Scientist: This site on an AMMECR1 domain-containing protein mixes greasy side chains, charged ones and backbone groups that need hydrogen-bond partners. How does a 77-residue minibinder accommodate them all?

The target is: MTPSTDSESQCTSLHAIYCFDVLVAHHGKRQPMPPPFDNADVSFALFVTWDTTSRLRSDNKPSLRGCIGTFSPYPLSKGLKEYALIAALQDHRFSPIKKSEMSSLICGVSLLTPFIPISDPLDWTPGIHGIHITFPDPSSSNSSSHSTPHPTSPNESTHEKPHRHRRTLSATYLPEVCLDQGWTREECILSAIQKAGCRGRVRVGDDVWNSLQVQVYESVKAKCTWDEYVKYVEARNS

The starting binder is: MEETREIDVTVDGETKVRARVEPIRDEDGRILERITLFDENGRAVARFNAPPDQTEEKIKLAVNLFGLLFFKDFFRR

Colleague: Every structure and binding effect we discuss is computed, not measured. Each round makes replacements in the best binder so far, the incumbent, and is judged against it.

Scientist: First come E27D, K60R and F70K. On the target, Glu82 lies near binder Glu27, Ser170 grazes Lys60, and Phe47 and Cys67 meet Phe70. Is that a predicted gain, loss or neutral for binding?

Colleague: Neutral, so the starting design stays. The binder shifts, and Lys70 pairs with target Asp51 but approaches the like-charged Arg57. Gains and losses may cancel.

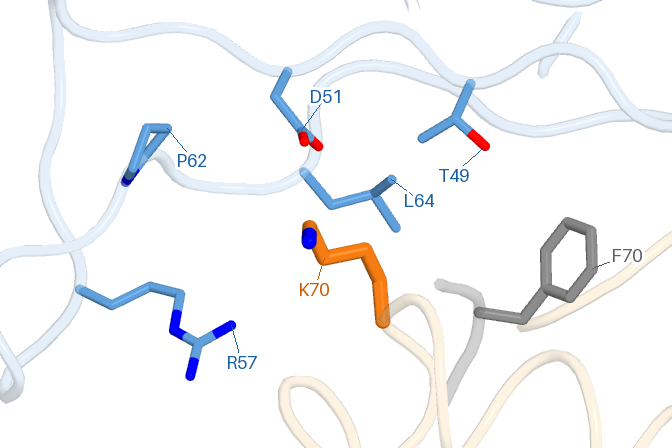
F70K near target Asp51 and Arg57, with the old binder overlaid on the new pose, the old side chain gray, the new orange and target residues blue. These views use one predicted model apiece and draw its polar contacts as dashes; the discussion ignores those that don't recur across predictions.

Scientist: Binder Asp12 touches target Lys195, Glu14 pairs with Arg199, and Asp26 hydrogen-bonds to Tyr74. Should I expect D12T, E14L and D26S to boost binding?

Colleague: No, expect a decline. The variant cannot be placed reliably, so its contacts offer no explanation.

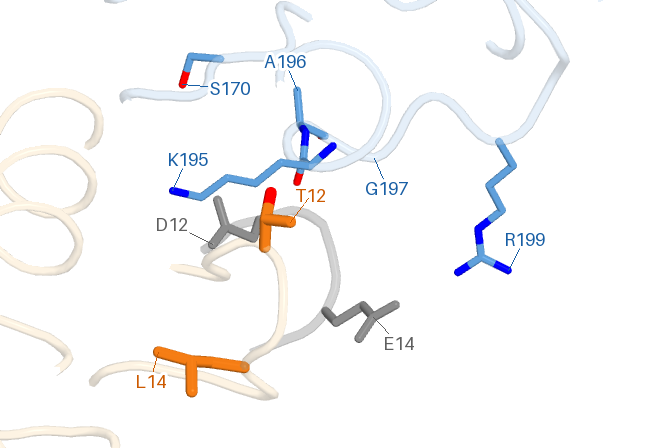
D12T and E14L overlaid on the earlier pose, near target Lys195 and Arg199.

Scientist: Would you expect D26N alone, changing that partner of target Tyr74, to loosen the hold?

Colleague: No, the predicted hold tightens greatly, and this becomes the incumbent. Asn26 hydrogen-bonds to target Glu82, while binder Asp28 takes over Tyr74. An amide can donate a hydrogen bond to a carboxylate that aspartate would repel, which probably explains the gain.

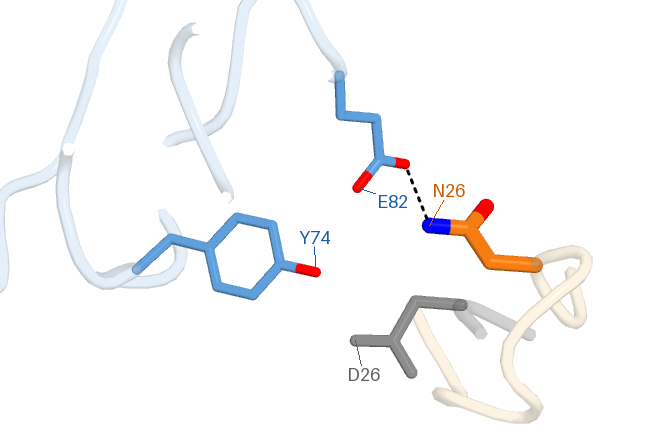
D26N beside target Tyr74 and Glu82.

Scientist: Next are N49H, L69T and D73E. Asn49 pairs backbones with target Gly69 and Phe71, touches Thr70 and hydrogen-bonds to Tyr83. Leu69 rests against target Leu112 and Leu174, and Asp73 pairs with target Arg57. Gain, loss or neutral?

Colleague: A large predicted loss. His49 keeps those bonds in a shifted pose, but Thr69 has no lasting contact and Glu73 approaches target Asp59. Lost hydrophobic packing and charge repulsion are both plausible causes.

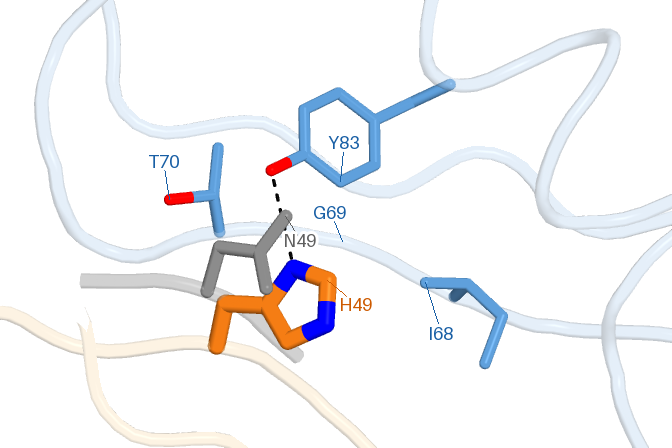
N49H among target Ile68, Gly69, Thr70 and Tyr83.

Scientist: Should I expect N49H with D12N and R47I to boost binding? Asp12 now forms a salt bridge with target Lys195, while Arg47 touches target Ile68 and bonds to Gln90's backbone.

Colleague: Yes, a boost is predicted, and all three carry forward. The binder resettles with Asn12 against target Lys195 and Ile47 against target Ile68 and Arg93. His49 keeps asparagine's bonds and contacts target Ile68, Thr70, Tyr83 and Ile86. Broader nonpolar packing may help, though no replacement earns credit alone.

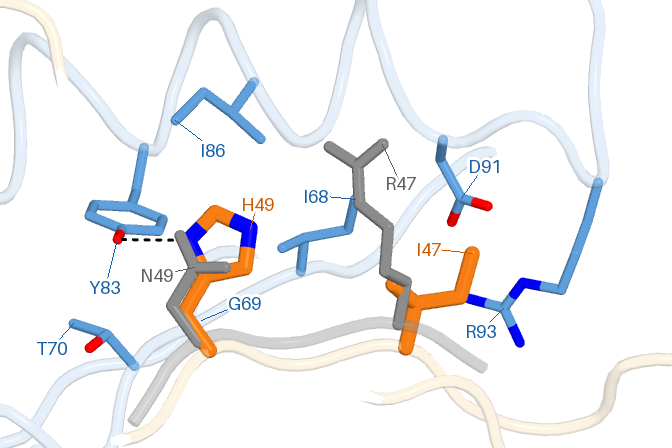
N49H and R47I with target Ile68, Tyr83, Ile86 and Arg93.

Scientist: Would N12E, G13A and A44T loosen the hold? Asn12 touches target Lys195, Gly13 pairs backbones with target Ala196, and Ala44 meets target Arg93.

Colleague: Yes, it is predicted to loosen. Glu12 and Thr44 keep their partners, but Ala13 loses the backbone bond, and binder Val45 loses its bond to Arg93. The loop may need glycine's flexibility, though that change isn't isolated.

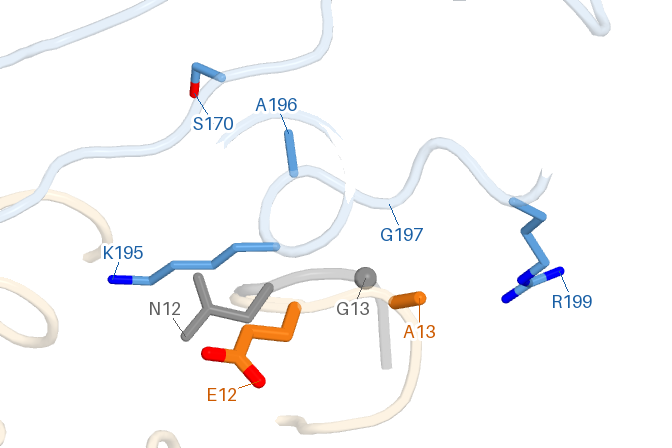
N12E and G13A near target Lys195, Ala196 and Gly197.

Scientist: Pro51, in a binder loop, lies against target Ser72. How would you label P51I?

Colleague: A predicted loss. Ile51 still meets Ser72, but binder Asp28 and Arg30 lose contacts with target Lys78, Pro73 and Tyr74. Perhaps the branched side chain disturbs how this region seats.

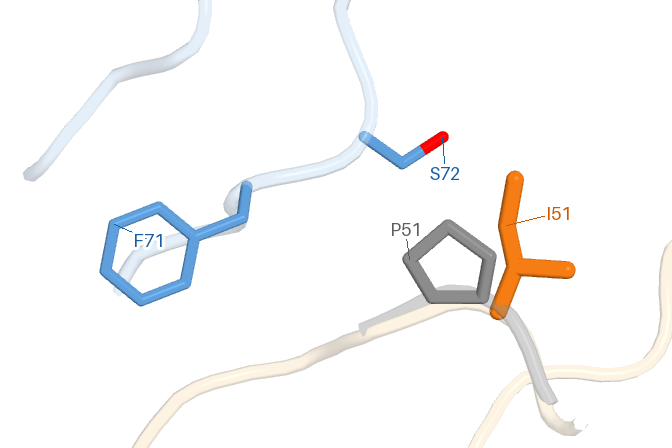
P51I beside target Phe71 and Ser72.

Scientist: Should I expect a boost from N12D, K58N and L65W? Asn12 touches target Lys195. In the binder's helix, Lys58 meets target Phe71, and Leu65 nestles among target Phe71, Thr172, Leu174 and Tyr217.

Colleague: No, expect a decline. Asp12 gains a salt bridge to Lys195, but Asn58 only brushes Phe71, and Trp65 lies against target Phe47, Ser110, Leu112 and Leu174. Its bulk may displace the helix, since binder Asn64 also loses packing.

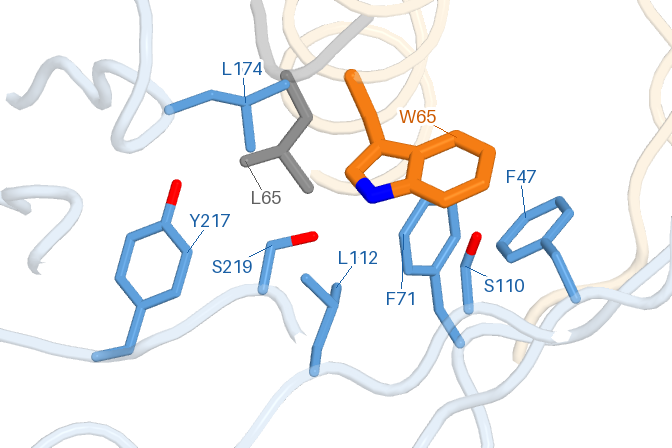
L65W among target Phe47, Ser110, Leu112 and Leu174.

Scientist: Would L32I, R34H and L65N loosen the hold? Besides that helix leucine, they change strand residues Leu32, which skims target Thr70, Ser72, Tyr74 and Tyr83, and Arg34, which skims target Gln90 and His92.

Colleague: Yes, the modelled hold loosens greatly. The pose moves, neither strand position keeps a stable contact, and Asn65 hydrogen-bonds to target His132. That probably compensates poorly for leucine's hydrophobic packing.

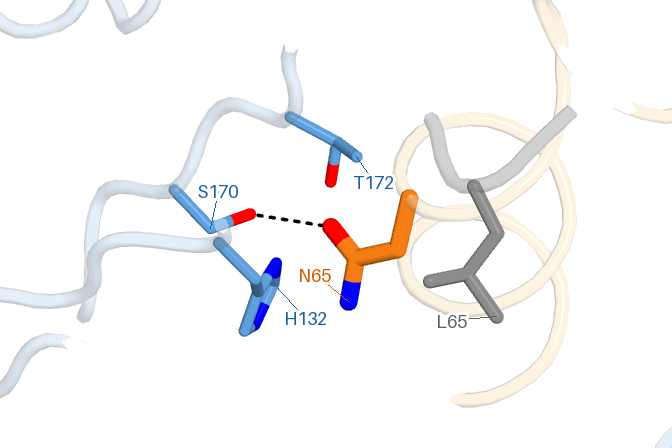
L65N near target His132, Ser170 and Thr172, with the old binder overlaid on the new pose.

Scientist: Binder Glu27 only grazes target Glu82. Is E27M a gain, loss or neutral?

Colleague: Neutral in the prediction, so Glu27 stays. Methionine also just grazes Glu82, suggesting this loop position contributes little.

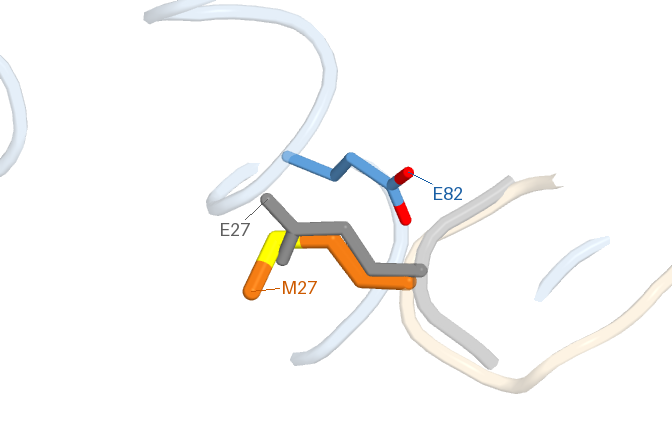
E27M beside target Glu82.

Scientist: Should I expect I47F, H49L and A62I to boost binding? Ile47 meets target Ile68 and Arg93, His49 spans target Ile68, Thr70, Tyr83 and Ile86, and Ala62 touches target Phe71.

Colleague: No, expect a steep decline. Ile62 still meets Phe71, but the binder shifts and its Phe47 misses Arg93. Leu49 keeps the backbone pairing while losing Ile68, Ile86 and the hydrogen bond to Tyr83. The strand seems to fit less well, though blame cannot be apportioned.

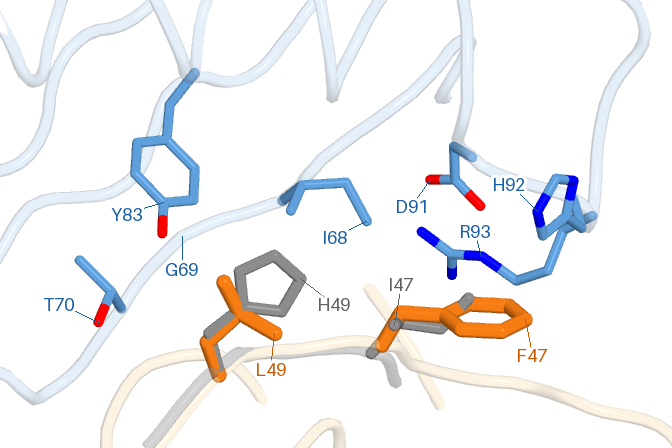
H49L and I47F with target Ile68, Thr70, Tyr83 and Arg93.

Scientist: Would E14D, A46F and P51D loosen the hold? Glu14 pairs with target Arg199, Ala46 hardly reaches target Arg93, and Pro51 touches target Ser72.

Colleague: No, it is predicted to tighten, making this the incumbent. Asp14 gives up the salt bridge, but Phe46 meets target Phe47 and Asp51 hydrogen-bonds to Ser72. The aromatic contact, the new bond or both may outweigh that sacrifice.

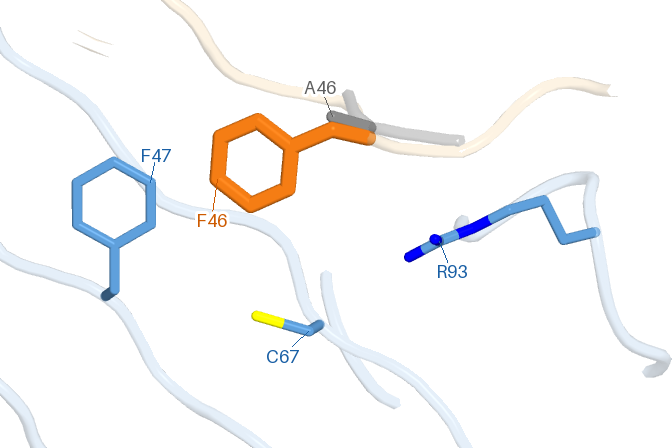
A46F near target Phe47, Cys67 and Arg93.

Scientist: Asn64, in the binder's helix, lies against target Thr172 and hydrogen-bonds to its backbone and to Lys195. What label does N64T get?

Colleague: A computed loss. Thr64 touches target Ala171 and Thr172 but makes neither bond, probably because it lacks the amide's reach.

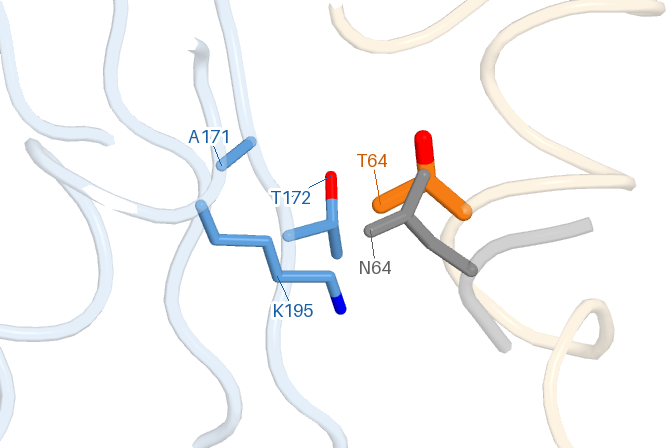
N64T beside target Ala171, Thr172 and Lys195.

Scientist: Binder Arg76 has no persistent target contact. Should I expect R76S to boost binding?

Colleague: No, expect essentially no change, and the incumbent stays. Serine finds no partner either, so this position seems to lie outside the interface.

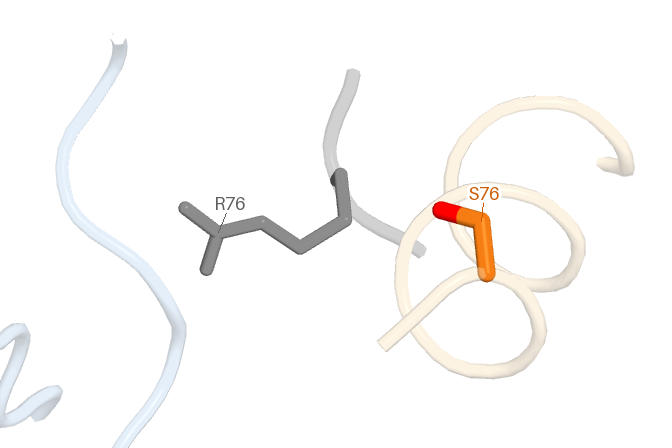
R76S with the old binder overlaid on the new pose and no target residue near enough to draw.

Scientist: Would A44V, A62L and L65H loosen the hold? Ala44 touches target Arg93, Ala62 meets target Phe71, and Leu65 contacts target Phe71, Thr172, Leu174 and Tyr217.

Colleague: Yes, the predicted hold loosens sharply. Val44 and Leu62 keep their partners, while His65 hydrogen-bonds to Tyr217 but leaves Phe71. The pose shifts and binder Asn64 loses both hydrogen bonds. Extra bulk or a polar ring in a greasy patch may unseat the helix.

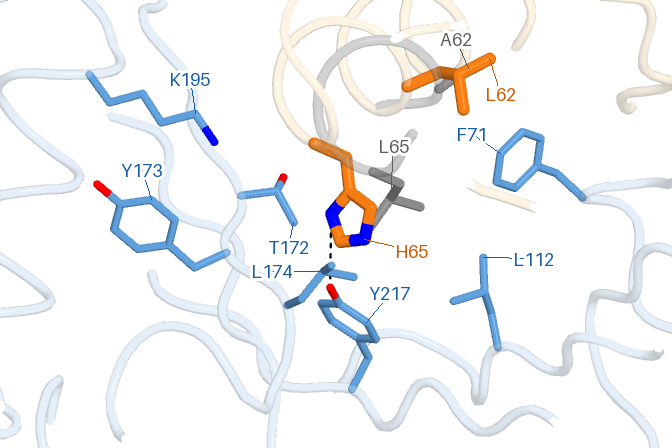
L65H and A62L among target Phe71, Thr172, Leu174 and Tyr217.

Scientist: Which design comes out best overall?

Colleague: The one carrying D12N, E14D, D26N, A46F, R47I, N49H and P51D. It is predicted to bind far better than the start, with a confidently modelled interface.

Its sequence is: MEETREIDVTVNGDTKVRARVEPIRNEDGRILERITLFDENGRAVFIFHADPDQTEEKIKLAVNLFGLLFFKDFFRR

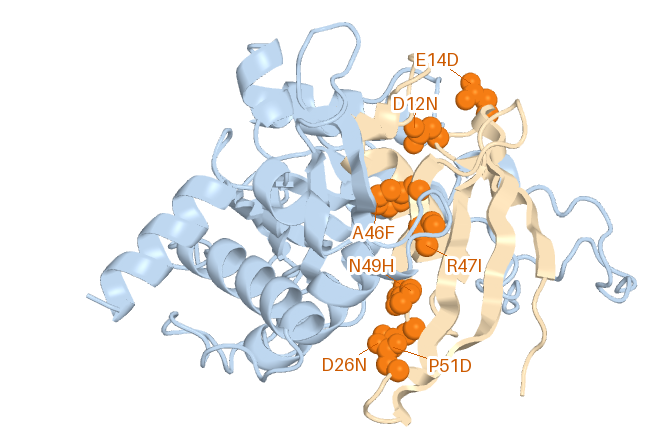
The final complex, with the target pale blue, the binder pale orange and side chains differing from the start as orange spheres.

Scientist: So what does this target want from a binder?

Colleague: The predictions favor a strand that pairs backbones with target Gly69 and Phe71. On it, binder His49 combines packing with a bond to target Tyr83, beside the binder's hydrophobic Phe46, Ile47 and Phe48. Along the helix, they favor a small Ala62, an amide at 64 and a medium aliphatic Leu65. Binder position 26 suits a neutral hydrogen-bond donor facing target Glu82, and position 51 accommodates aspartate bonding to target Ser72.

They disfavor isoleucine at 51, threonine at 64, and variants that put bulky or polar residues at 65 or give up binder Gly13 or Leu69. The evidence is cleanest for the asparagines at 26 and 64, because most other preferences rest on grouped replacements.